The target was the putative ribosome recycling factor of Candidatus Karelsulcia muelleri.

Target sequence: MKELLINGLKSEIKNKILGFKQKLFKIRIGKINESILDDVTIDLYGKKVQIKTISNISILDARTLLITPWEEKNINIIYKALLKNSILYTPYKTGKVLKLKMAQLTEETRKELIKKINFILEIFKINLRKLRKKTIKKLNKINSLEKDCLKKNKIEIQNLINDCINSMKIISNRKKKEILTI

Starting minibinder: SLDNLADQITEIGFKIADLDSGAESERMKKKVLRALRAQMKDEISEEELKDLVKEAEDHLDAVIERRLAAAQQ

Backbone model:
């Protein structure tokens, strides 16, 4: 019973680390091209549609994409989808078109990306502490455990969570170093 | 949920940076941070709440600063 609980915790920890890595990988830094929009989709009439299939996309300059929706009614839904990726670029509505200005690696851009990573880390720490509390509550409900065994398992749960937090700190510091050196 | 909070803070930062005055921007920023604190105060410890609100404010400030700098170019 307790072994299933600890193994379940280890599995959830692996999933949390993978989710954290994926969240940081979405912080992409590079020169602008139309392919940065390949992952951007919207729900249109119950279907997920890529923005590039419902819009003309052109390069206005080295850091700016121009997005002209085929239908003006779609401009707001496209704008909202672009806001979800606003770290990579800054979307602006300009009449009937959208301008997508890629973040140059200025001091302000680097600072913002580092602050976003710190905030994401705090969110994941909170989620991990909630997971620890939930796991300890389940452990306390196991009536067959003696006091010393219960205490040892609580320490193991705390150590597993602390190790996960430390792993996420290392991952975040690698990403911050990358941002500072580009 | 918490998973989307970083993206939500970024979106709010853009709206705050579009306000006409620094005083109005500061009032709206404080309102957002108070709302976050009120939303989370019963779900997490006070120490965790302080850390979360601090990192949210730092992120929000950085979003506003970058957007204002981009608008001047």
């Amino acid at each position: 019973m307790k072994e299933l609980l600890i193994n379940g915790l280890k599995s959830e920890i692996k999933n949390k680390i993978l989710g954290f890595k994926q969240k940081l990988f979405k912080i992409r830094i590079g020169k602008i091209n139309e392919s940065i929009l390949d992952d951007v989709t919207i729900d249109l009439y119950g279907k997920k549609v890529q923005i590039k299939t419902i819009s003309n996309i052109s390069i206005l300059d080295a850091r700016t994409l121009l997005i002209t929706p085929w239908e003006e009614k779609n401009i707001n839904i496209i704008y909202k989808a672009l806001l979800k990726n606003s770290i990579l670029y800054t979307p602006y509505k300009t009449g009937k078109v959208l301008k997508l200005k890629m973040a140059q690696l200025t001091e302000e851009t680097r600072k913002e990306l580092i602050k976003k990573i710190n905030f994401i880390l705090e969110i994941f720490k909170i989620n991990l502490r909630k997971l620890r509390k939930k796991t300890i509550k389940k452990l306390n409900k196991i009536n067959s455990l003696e006091k010393d065994c219960l205490k040892k398992n609580k320490i193991e749960i705390q150590n597993l969570i602390n190790d996960c937090i430390n792993s996420m700190k290392i991952i975040s510091n690698r990403k911050k170093k990358e941002i500072l050196t580009i | 949920s918490l998973d989307n909070l970083a993206d939500q803070i970024t979106e709010i930062g853009f709206k705050i940076a579009d306000l006409d005055s620094g005083a109005e921007s500061e009032r709206m920023k404080k309102k957002v941070l108070r709302a976050l604190r009120a939303q989370m105060k019963d779900e997490i410890s006070e120490e965790e709440l302080k850390d979360l609100v601090k990192e949210a404010e730092d992120h929000l400030d950085a979003v506003i600063e970058r957007r204002l700098a981009a608008a001047q170019q």

All structures and binding outcomes here were predicted, and none was measured in an experiment.

Round 1 made the binder mutation D51E, and computed binding stayed about level. In helix 3, D51 sat near the target's E122, another negative charge. The longer glutamate reached into contact with E122 but kept the unfavorable charge pairing, which may explain the lack of gain. The starting design remained the incumbent.

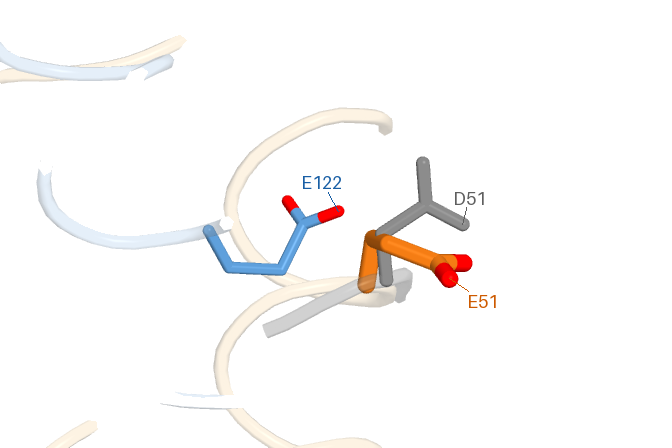
D51E beside target E122, with the old side chain in gray, the new one in orange and the target in blue. Only one of the repeated predictions is pictured each time, with dashes for its possible hydrogen bonds; the discussion ignores those that don't recur across predictions.

Round 2 paired D3W with D58Y, and computed binding went down. In helix 1, the tryptophan gave up a backbone hydrogen bond between binder D3 and target K23, and rested against target F124 instead. In helix 3, the tyrosine touched target K115 as the aspartate had. The lost hydrogen bond may have mattered, but neither mutation was tested alone. Both were dropped.

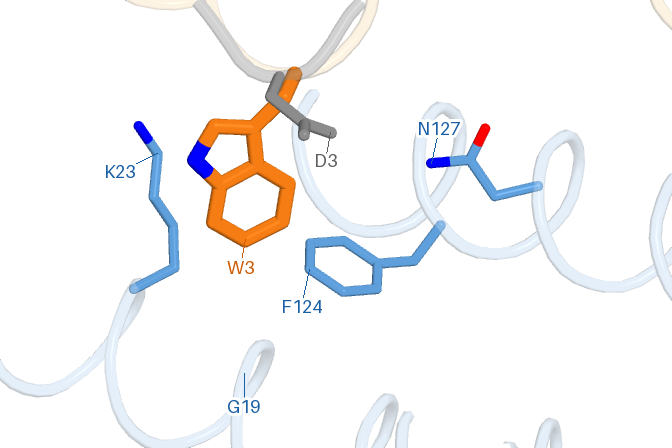
D3W with target G19, K23, F124 and N127.

With E55F in round 3, computed binding went up. In helix 3, E55 had lain against target F119 and E122, placing acid beside acid. Phenylalanine kept both neighbors, added target N118 and removed the charge. Relief of repulsion and a broad nonpolar face next to the F119 ring probably both helped. This variant became the incumbent.

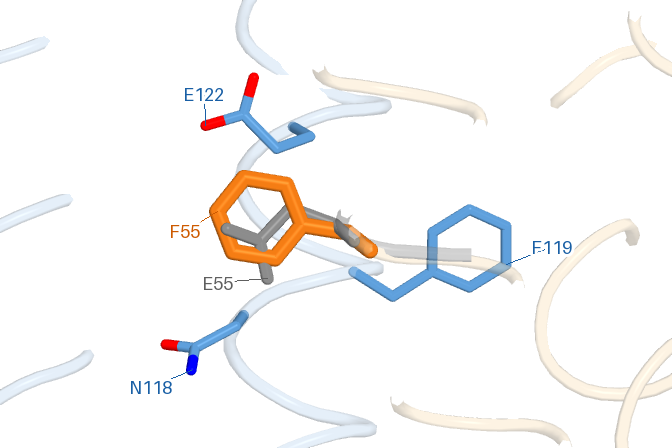
E55F among target N118, F119 and E122.

Computed binding went down in round 4, which combined F55R and A71Y. Arginine reached the same target residues as phenylalanine, N118, F119 and E122, but formed no salt bridge with E122 despite its opposite charge. Near the end of helix 3, A71 had grazed target Y92, whereas the tyrosine found no lasting partner. The result suggested that a ring suited position 55 better than a positive charge, although A71Y could have contributed. Neither was kept.

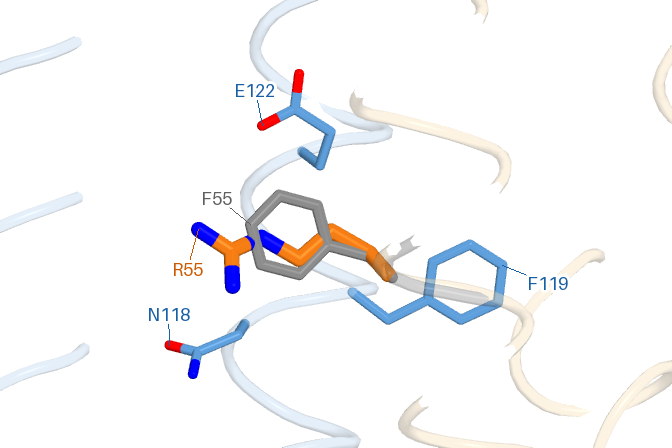
F55R with target N118, F119 and E122.

Round 5 introduced L5M and V63N, which sent computed binding down. L5 in helix 1 had nestled against target F119 and I123, but methionine only brushed them. In helix 3, asparagine kept valine's contact with target E112 and added a hydrogen bond to it, while binder D7 lost its salt bridge to target K116. The new bond apparently did not repay the losses along helix 1, and the incumbent stood.

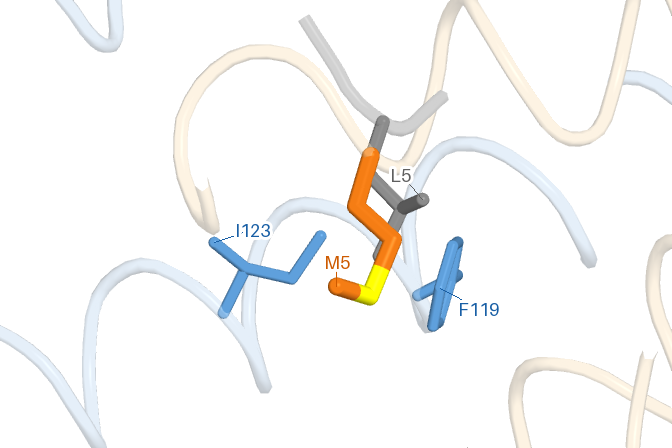
L5M next to target F119 and I123.

In round 6, I44L and F55N together lowered computed binding. Leucine at loop position 44 met target I126, just as isoleucine had. The small, polar asparagine stayed beside target F119 and E122 but no longer reached N118. Loss of the ring was the likelier cause, though the pairing left that unproven, and both mutations were discarded.

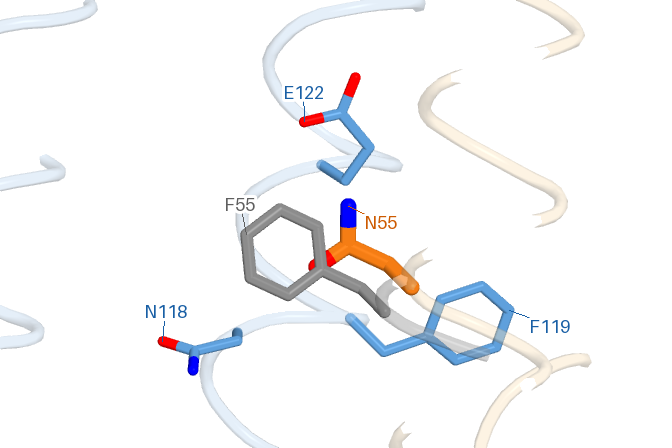
F55N with target N118, F119 and E122.

Round 7 tried L5F with F55M, and computed binding went down sharply. The ring at position 5 still met target F119 and I123, while methionine at 55 lost target N118. Elsewhere, binder D3 gained contacts with target K16, F124 and N127, but binder E48 and D58 no longer rested on target R129 and K115, respectively. This pattern hinted that the binder had shifted at the expense of helix 3. The incumbent was retained.

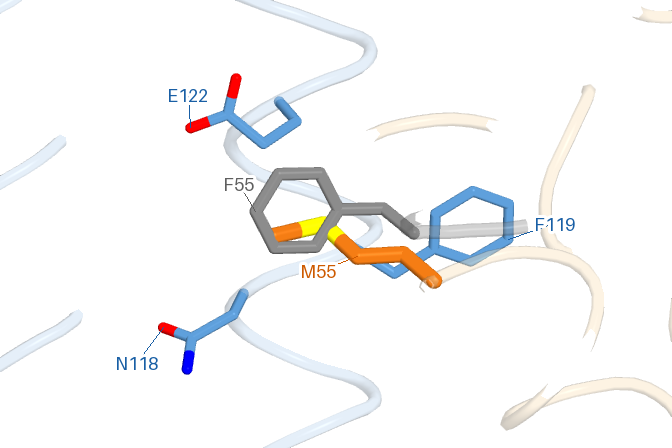
F55M alongside target N118, F119 and E122.

E48K and R66A, in round 8, left computed binding about unchanged. Lysine replaced the salt bridge to target R129 with a meeting of positive charges. Farther along helix 3, alanine touched only target E108, giving up arginine's salt bridge to E112, contact with T109 and hydrogen bonds to T90 and the S86 backbone. Binder D51 was no longer close to target E122, but the contacts did not really explain why so much loss was tolerated. The pair was not adopted.

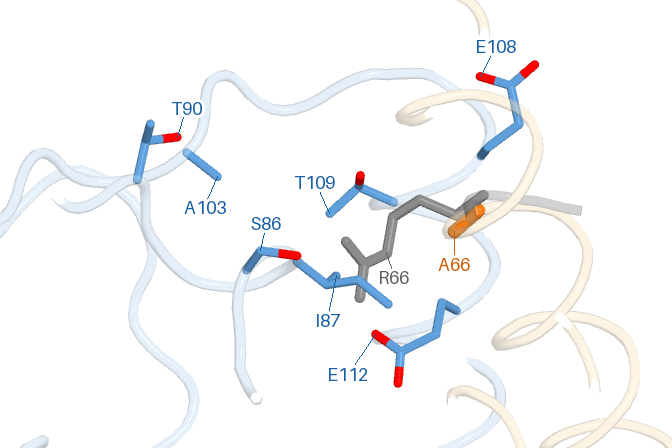
R66A with target residues including S86, T90, E108, T109 and E112.

Round 9 brought E48D and A70E, and computed binding went up. The shorter aspartate preserved the salt bridge to target R129 and now lay against I126. Late in helix 3, A70 had skimmed target Y92 and K101, while glutamate held no steady contact. Binder D51 also came to touch target E122, and binder E43 lost its salt bridge to target K130. A better fit at 48 was plausible, but the gain belonged to the pair, and both entered the incumbent.

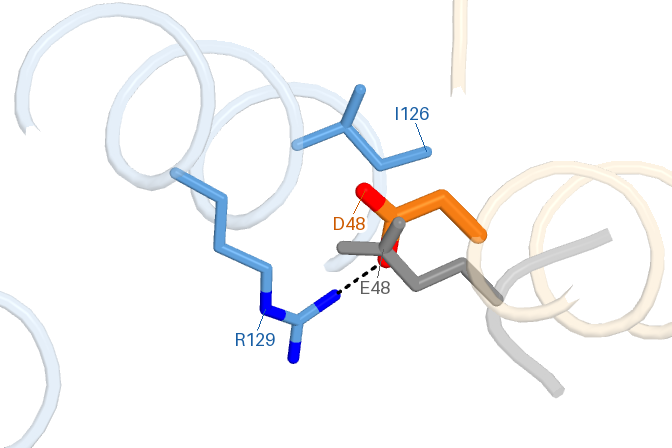
E48D beside target I126 and R129.

Computed binding hardly moved with E65I in round 10. This helix 3 glutamate had formed a salt bridge with target K111, whereas isoleucine made only a glancing contact with target E108. Binder A62 also lost touch with K111. That bridge therefore seemed to contribute little, as is common for charge pairs exposed to water. The incumbent kept E65.

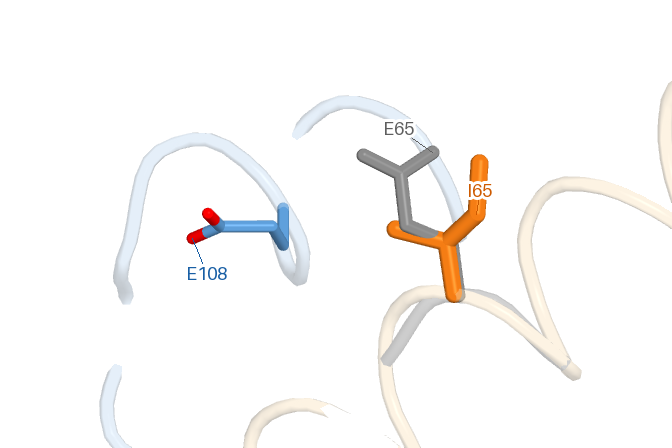
E65I near target E108, with the old binder laid onto the new pose.

Round 11 combined L2W with H59K, and computed binding fell steeply. In helix 1, tryptophan settled against target I123, I126, N127 and K130, which leucine had only grazed. In helix 3, H59 had contacted target K115, K116 and F119, but lysine retained only F119, perhaps repelled by the target's lysines. Binder D7 also lost its bridge to target K116, and binder F55 its contact with target N118. The added packing evidently could not rescue the pair, which was rejected.

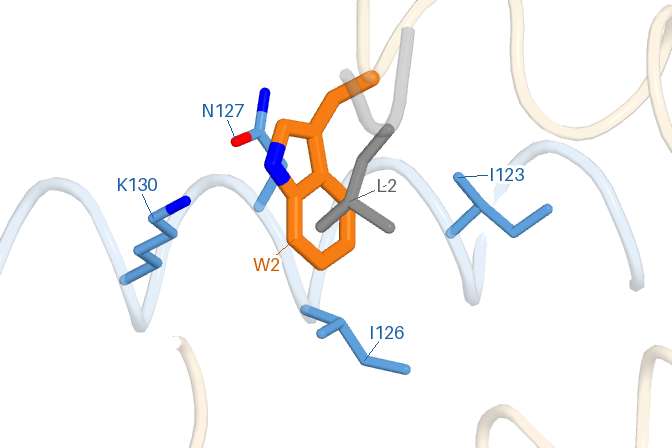
L2W with target I123, I126, N127 and K130, the old binder superposed on the new pose.

E65N and R66Y took computed binding down in round 12. Asparagine lost the salt bridge to target K111. Tyrosine lost the bridge to target E112 and the contact with T109, instead leaning on I87 and hydrogen bonding to its backbone. Each bridge had been removed before without evident cost, so the trouble may have been losing both, or accommodating the tyrosine. Neither mutation went forward.

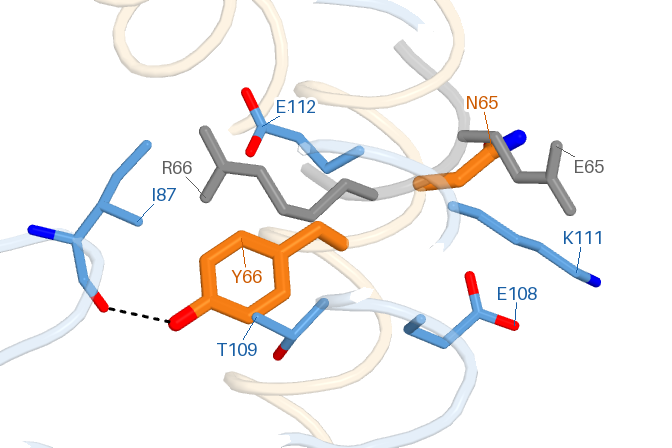
R66Y and E65N with target I87, E108, T109, K111 and E112.

Round 13 tested A56L alone, and computed binding went far down. The helix 3 alanine had sat directly against target F119. The variant could not be placed on the target with any confidence, so its contacts were unknown. Most likely, a space that fitted a methyl group had no room for leucine. A56 stayed.

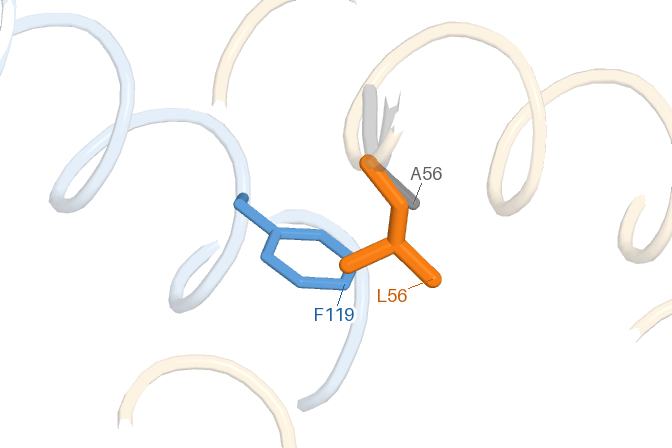
A56L at target F119, with the variant laid onto the earlier design's pose.

After D48Y in round 14, computed binding went down. Tyrosine lay along target R129 but gave up both the salt bridge to it and the contact with target I126. The bridge between binder E43 and target K130 returned without making up the difference. Since lysine had been tolerated here alongside R66A, size and fit may have mattered as much as charge. The incumbent kept D48.

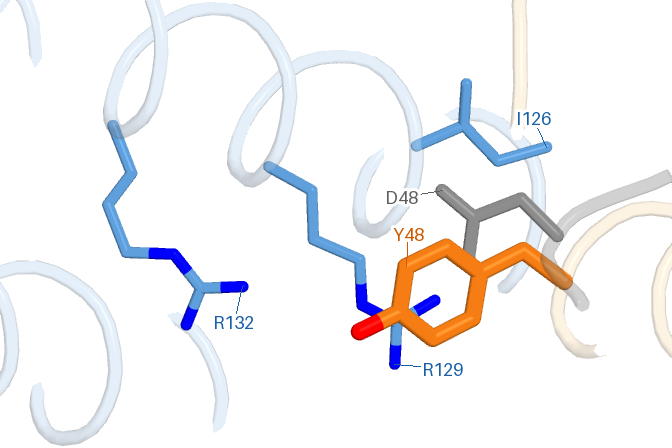
D48Y among target I126, R129 and R132.

Round 15 joined F14R to H59F, and computed binding rose. In helix 1, F14 had lacked a steady partner, while arginine reached target L83. Phenylalanine at 59 kept target K115 and K116 and exchanged F119 for E112, plausibly lying on the hydrocarbon stems of these charged residues. Nearby, binder L2 and D3 engaged target N127, D3 let go of target K23, and binder D7 switched its salt bridge from target K116 to K23. Neither mutation could be credited alone, and both joined the incumbent.

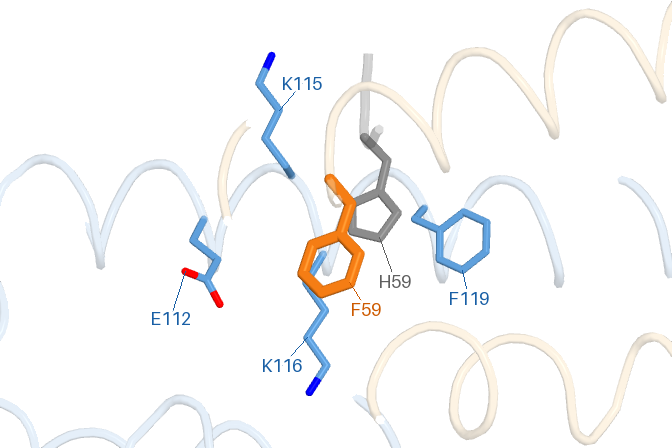
H59F with target E112, K115, K116 and F119.

Round 16 applied D48E and F59M, and computed binding went down. Glutamate kept the bridge to target R129 and the contact with I126. Methionine traded target E112 for F119, restoring the partners histidine once had. Binder L2 and D3 lost target N127, and binder D7 returned to target K116, even though R14 remained in the binder. This suggested that F59 had supported the rearranged helix 1 contacts, although D48E could have shared the blame. Both were dropped.

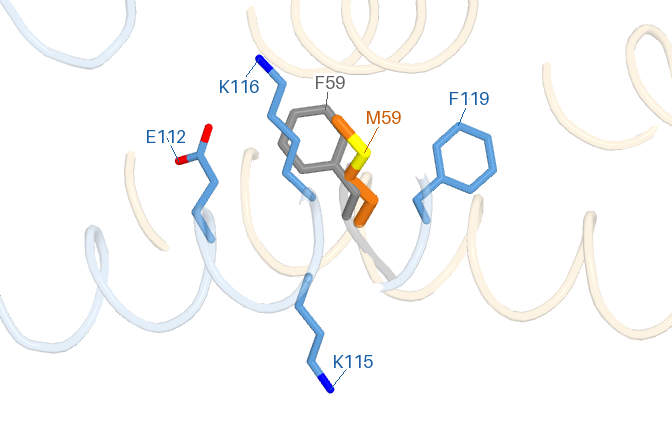
F59M beside target E112, K115, K116 and F119.

The best design overall was the incumbent from round 15, carrying F14R, E48D, E55F, H59F and A70E. Its computed binding stood far above that of the start, and its interface was predicted with confidence.

Final sequence: SLDNLADQITEIGRKIADLDSGAESERMKKKVLRALRAQMKDEISEEDLKDLVKFAEDFLDAVIERRLAEAQQ

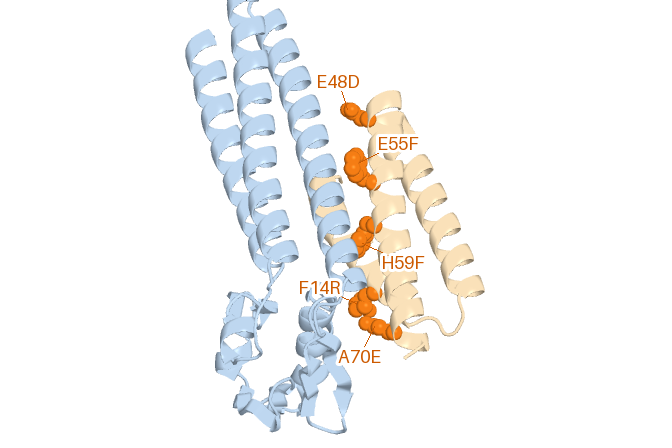
The whole final complex, with the target in pale blue, the binder in pale orange and side chains that differ from the start as orange spheres.

Against this target, the predictions favored a nonpolar core, with binder L5, I9, L52, F55 and A56 around target F119, and binder L2, I44 and L52 covering target I126. The clearest preferences, each shown by a single mutation, were phenylalanine over glutamate at 55, a small alanine over leucine at 56, and aspartate over tyrosine at 48, facing target R129. Paired mutations gave more tentative support to leucine at 5 and to phenylalanine at 59, lying across target E112, K115 and K116. Binder R14 and E70 arrived in favorable pairs, but their own contributions remained unknown.

The predictions argued against bulk at 56 and an acid at 55 next to target E122. Less directly, they disfavored polar or flexible replacements for the rings at 55 and 59, particularly a lysine at 59 among the target's lysines. The salt bridges from binder 65 and 66 each seemed dispensable, though the variant lacking both fared worse. Overall, computed binding favored well-sized side chains around target F119 over simply adding large residues at the edges.